Interviewer: The target is a DUF6894 domain-containing protein from Alphaproteobacteria, or possibly one domain of it: MARYYFHLHDYVDVPDPEGQDLPDLAAAIAHAVQQARGLAGELIKETGRVVLSHRIDIEDADGAVLHTLRLADALSIEQ

The starting binder is an antibody Fv: VH: QITLKESGPTLVKPTQTLTLTCTFSGFSDPDEPILASWIRQPPGKALEWLASIDEDDRKFNNPSLKSRLTVTKDTSKNQVVLTMTNMDPVDTATYYCARLLQLQIGGKVMDVWGQGTLVTVSS VL: DIQMTQSPSSLSTSVGDRVTITCRASQGILKFLAWYQQKPGKAPKLLIYAASSLHSGVASRFSGSGSGTDFTFTISSLQPEDVATYFCQQYISAPYTFGQGTKLEIK

Where do they meet?

Designer: All the structures and binding outcomes here are computed, not measured. H: and L: mark the binder's heavy and light chains, each numbered sequentially, and target residues have no prefix.

The site spans strands, helices and loops. In CDR-H2, H:Glu55, H:Asp56 and H:Arg58 form salt bridges with strand residues Arg70, Arg55 and Asp57, respectively. CDR-H3 reaches Val33, His67 and Asp73. Together, L:Leu30, L:Phe32 and L:Ile92 cover His67 and a nonpolar helical patch of Leu25, Ala26 and Ile29.

Interviewer: What does H:E55W do?

Designer: This variant is predicted to bind far worse than the start. Glutamate lies against Arg70 and pairs with its charge. Tryptophan is bulky and neutral, which may explain why no reliable pose emerges.

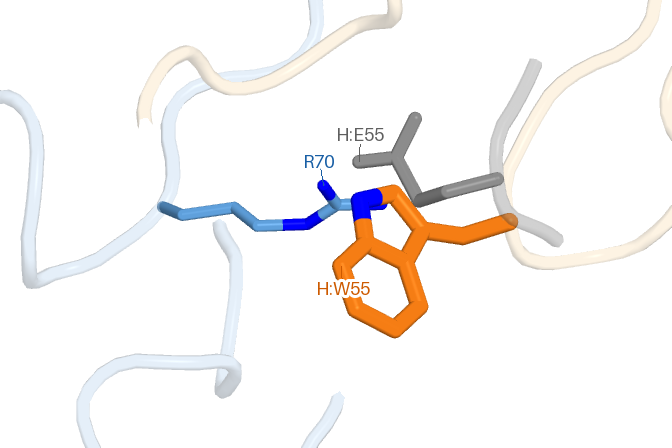
H:E55W beside Arg70, with the old side chain gray, the new one orange and the target blue. These views use one predicted model apiece and draw its polar contacts as dashes; the text follows the consensus of the predictions, so the two can differ.

Interviewer: And H:D56G, next door?

Designer: Predicted binding is worse. Glycine removes the carboxylate that pairs with Arg55 and may loosen the loop, though the variant's placement is uncertain. Aspartate stays.

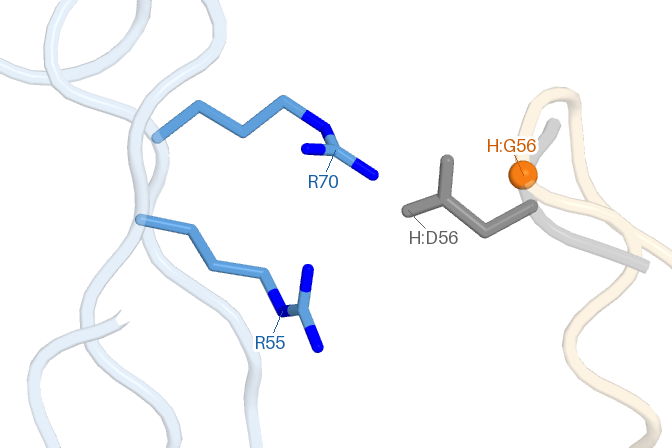
H:D56G laid onto the earlier pose, with Arg55 and Arg70.

Interviewer: What about H:G106N in CDR-H3?

Designer: It is predicted to bind far worse. The glycine only brushes His67, Thr68, Leu69 and Asp73. With asparagine there is no dependable pose, so I can only infer that the loop needs glycine's small size or backbone freedom.

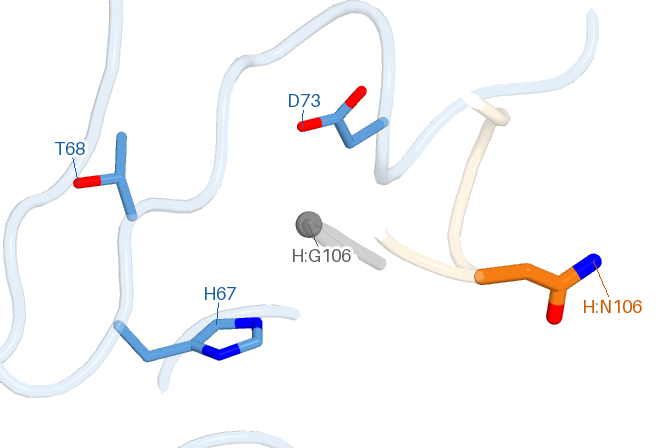
H:G106N laid onto the earlier pose, with His67, Thr68 and Asp73.

Interviewer: How does L:S93Y fare?

Designer: Far worse, in predicted binding. Serine sits lightly against Leu25 and Leu66. Those nonpolar neighbours might seem to invite a ring, but the variant has no clear pose, perhaps because tyrosine is too large.

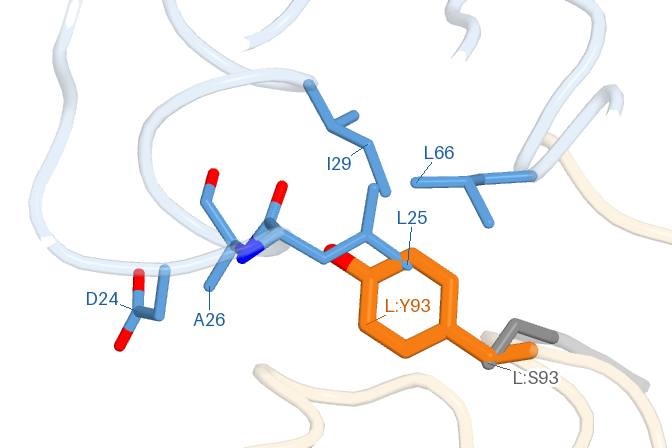
L:S93Y laid onto the earlier pose, with Asp24, Leu25, Ala26, Ile29 and Leu66.

Interviewer: And H:Q104L?

Designer: This too is predicted to bind far worse, so the start remains the working design. Glutamine grazes Asp73 and Leu75. Leucine leaves the pose unresolved, and its lack of hydrogen-bonding groups may suit the nearby aspartate poorly.

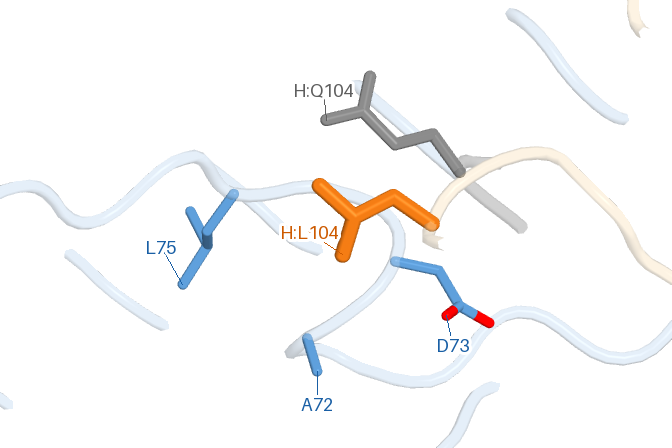
H:Q104L laid onto the earlier pose, with Ala72, Asp73 and Leu75.

Interviewer: What happens with L:A94V?

Designer: It is predicted to bind better and becomes the working design. Alanine has no consistent contact, whereas valine just reaches Val65 and Leu66. Elsewhere, H:Phe60 now rests on Val65, H:Arg58 lies against Arg55, and L:Ser93 hydrogen-bonds to the Leu66 backbone. A little nonpolar bulk may help seat both chains.

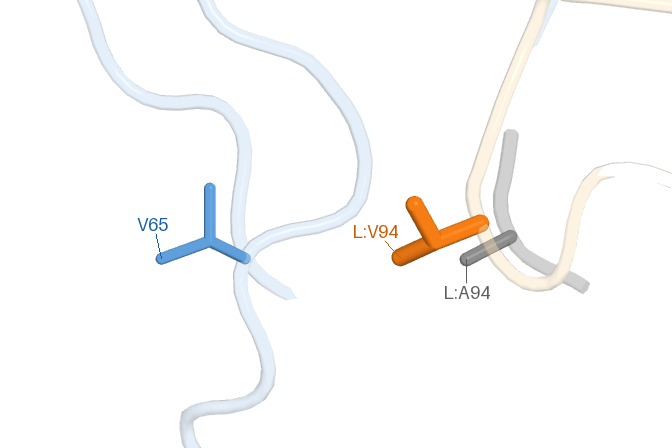
L:A94V beside Val65.

Interviewer: On that background, what does H:G106M do?

Designer: The prediction is far worse binding. Glycine's close approach to His67 through Leu69 and Asp73 gives way to an uncertain pose. Methionine is nonpolar, so asparagine's polarity is unlikely to be the whole problem here.

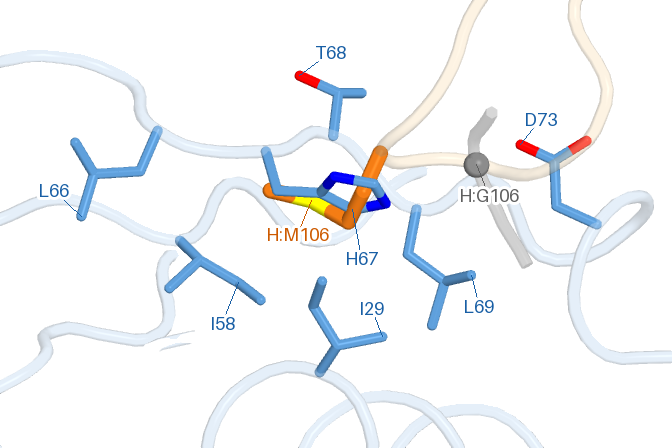
H:G106M laid onto the earlier pose, with target residues including Ile29, His67, Leu69 and Asp73.

Interviewer: And a charge there, H:G106K?

Designer: Again it is predicted to bind far worse. Lysine could in principle pair with glycine's neighbour Asp73, but no trustworthy pose supports that. Its length probably outweighs any attraction.

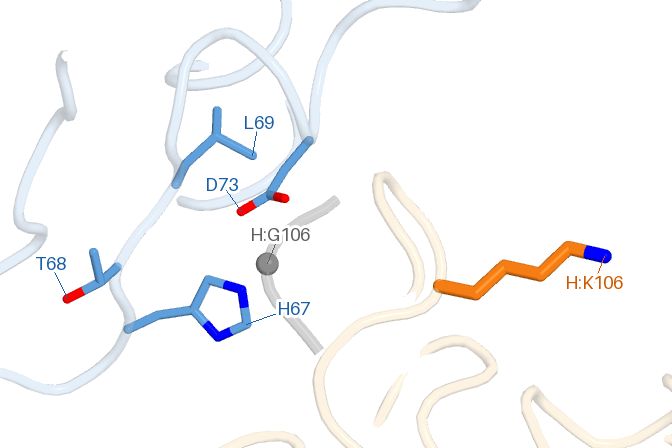
H:G106K laid onto the earlier pose, with His67, Thr68, Leu69 and Asp73.

Interviewer: What about H:E55T?

Designer: Binding is predicted to be far worse. Threonine cannot replace the salt bridge to Arg70, and the pose is doubtful. Since small and large neutral residues both lose, glutamate's charge and reach seem to matter.

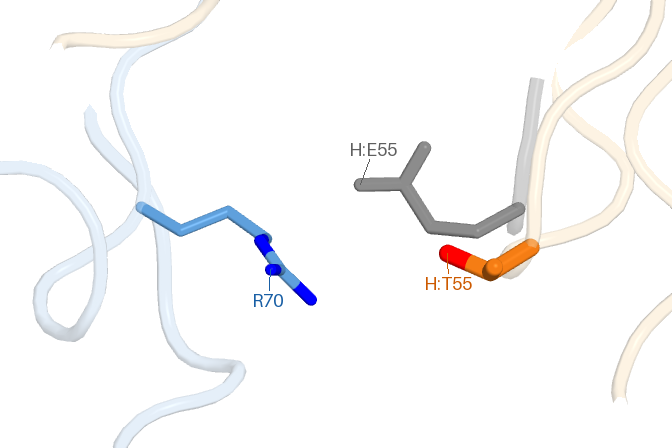
H:E55T beside Arg70.

Interviewer: How does H:I105P compare?

Designer: It is predicted to bind far better, and joins L:A94V in the working design. Isoleucine touches Val33 and makes backbone hydrogen bonds to His67 and Asp73, while proline merely skims Asp73. The contacts don't explain the gain. Proline's ring may hold the loop in a favorable shape.

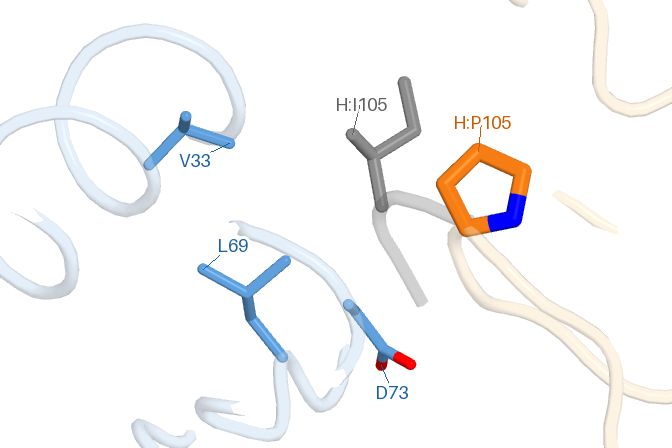
H:I105P with Val33, Leu69 and Asp73.

Interviewer: And L:F32M in CDR-L1?

Designer: That variant is predicted to bind worse, so phenylalanine stays. Both residues lie against His67. The variant even adds contacts: H:Gln104 meets Asp73, and H:Pro105 touches Ile29 and makes a backbone hydrogen bond to His67. A flat, rigid ring may suit the histidine better than a flexible chain.

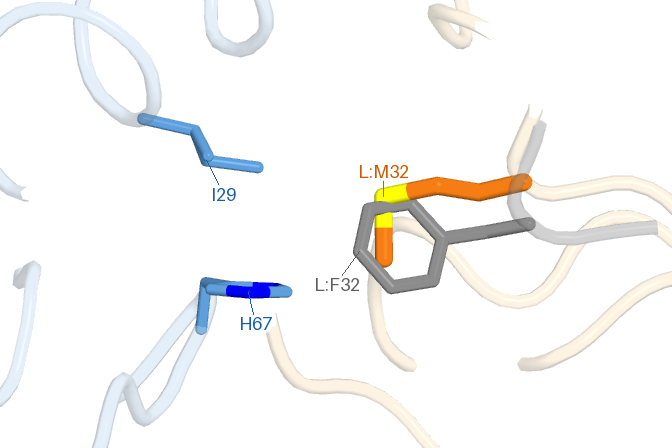
L:F32M with Ile29 and His67.

Interviewer: What comes of H:L103Y?

Designer: Far worse predicted binding. Leucine lightly touches Asp73, and tyrosine finds no lasting partner. H:Asp54 gains a salt bridge to Arg70 and L:Phe32 reaches Ile29, so the contacts leave the large drop unexplained.

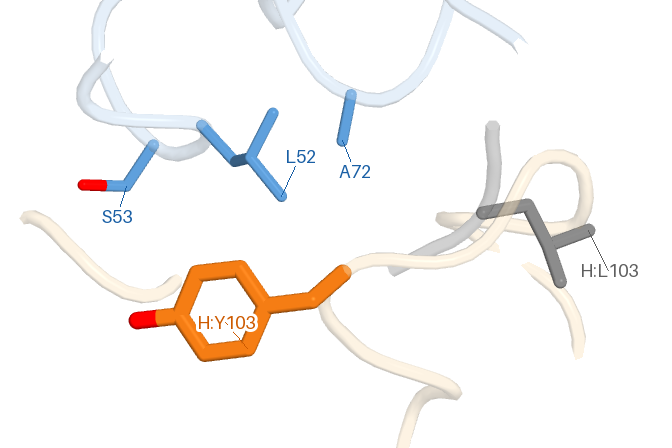
H:L103Y, with the old binder laid onto the new pose, near Leu52, Ser53 and Ala72.

Interviewer: H:Arg58 sits near the like-charged Arg55. What does H:R58Q do?

Designer: It is predicted to bind far worse. Arginine lies against Arg55, pairs with Asp57 and hydrogen-bonds to Thr68, while the glutamine variant cannot be placed reliably. Losing the salt bridge probably costs more than relieving the repulsion saves.

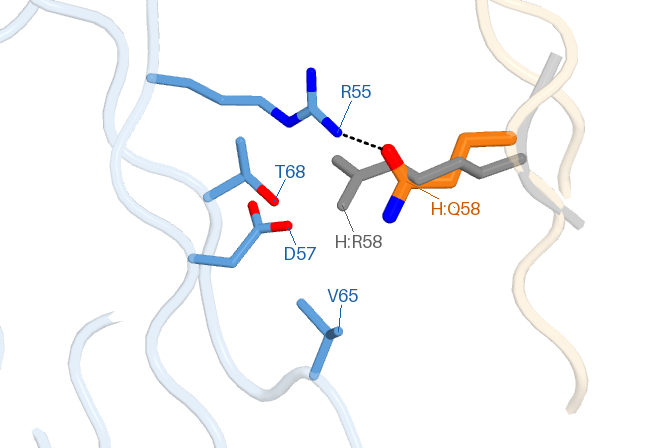
H:R58Q with Arg55, Asp57, Val65 and Thr68.

Interviewer: And H:G106S?

Designer: Even serine is predicted to bind far worse. In the working design, glycine only brushes Asp73. Serine touches and hydrogen-bonds to His67, while H:Gln102 gains a hydrogen bond to Asp73 and L:Phe32 meets Ile29. Losing despite these additions suggests that the loop needs a shape only glycine adopts easily.

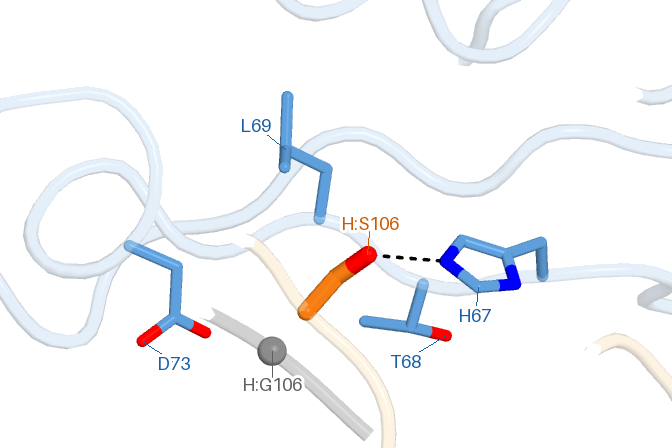
H:G106S with His67, Thr68, Leu69 and Asp73.

Interviewer: What about L:P95Y?

Designer: This variant is predicted to bind better, and the edit is kept. Proline has no regular contact, but tyrosine rests on Leu66. L:Val94 gains a backbone-to-backbone hydrogen bond with Leu66, L:Ile92 reaches Ala26, and H:Pro105 settles against Asp73. L:Ser93 loses its bond to Leu66, and H:Arg58 its packing against Arg55. Fuller coverage of Leu66 plausibly outweighs those losses.

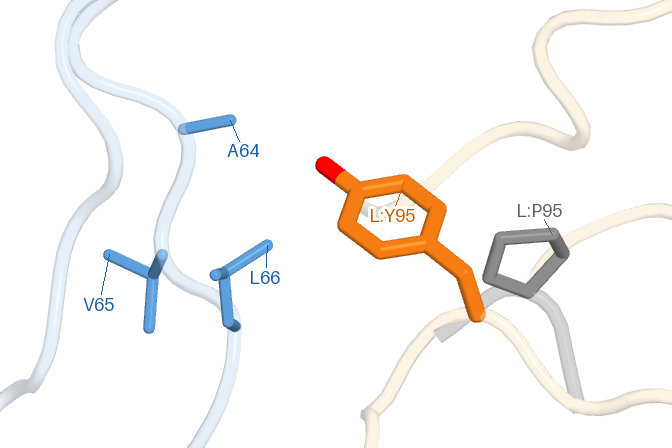
L:P95Y with Ala64, Val65 and Leu66.

Interviewer: Which design is best overall?

Designer: H:I105P + L:A94V + L:P95Y, which has a confidently modelled interface and is predicted to bind far better than the start: VH: QITLKESGPTLVKPTQTLTLTCTFSGFSDPDEPILASWIRQPPGKALEWLASIDEDDRKFNNPSLKSRLTVTKDTSKNQVVLTMTNMDPVDTATYYCARLLQLQPGGKVMDVWGQGTLVTVSS VL: DIQMTQSPSSLSTSVGDRVTITCRASQGILKFLAWYQQKPGKAPKLLIYAASSLHSGVASRFSGSGSGTDFTFTISSLQPEDVATYFCQQYISVYYTFGQGTKLEIK

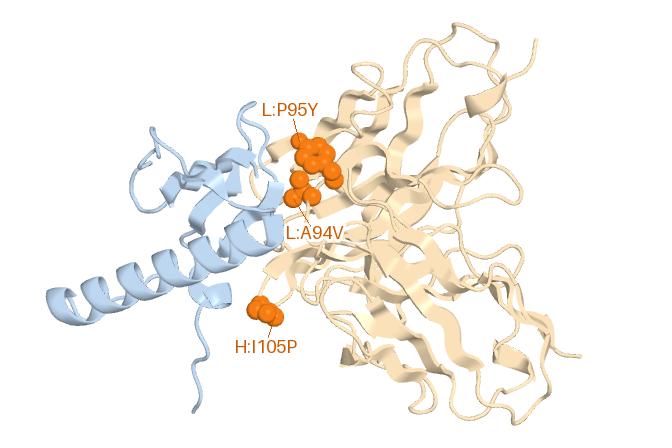
The whole final complex, with the target pale blue, the binder pale orange and the side chains of H:I105P + L:A94V + L:P95Y as orange spheres.

Interviewer: So what does this target want from a binder?

Designer: The predictions favor complementary charges along the strands: H:Asp56 for Arg55 and H:Arg58 for Asp57. They also favor keeping H:Glu55, although its salt bridge to Arg70 is not among the final contacts.

On the light chain they favor nonpolar and aromatic side chains: L:Leu30 and L:Ile92 on the helical patch, L:Phe32 on His67, and L:Val94 and L:Tyr95 on Leu66. H:Phe60 covers the neighbouring Val65.

In CDR-H3, shape seems central. H:Pro105 lies against Asp73, and the backbones of H:Leu103 and H:Gly106 hydrogen-bond to Arg70 and Asp73, respectively. H:Gln102 rests on Arg70, and the polar H:Gln104 bonds to the Ala72 backbone.

The predictions argue against neutralizing those CDR-H2 charges, replacing H:Gly106, putting leucine at H:104, trading the L:Phe32 ring for methionine, or placing tyrosine at L:93 or H:103.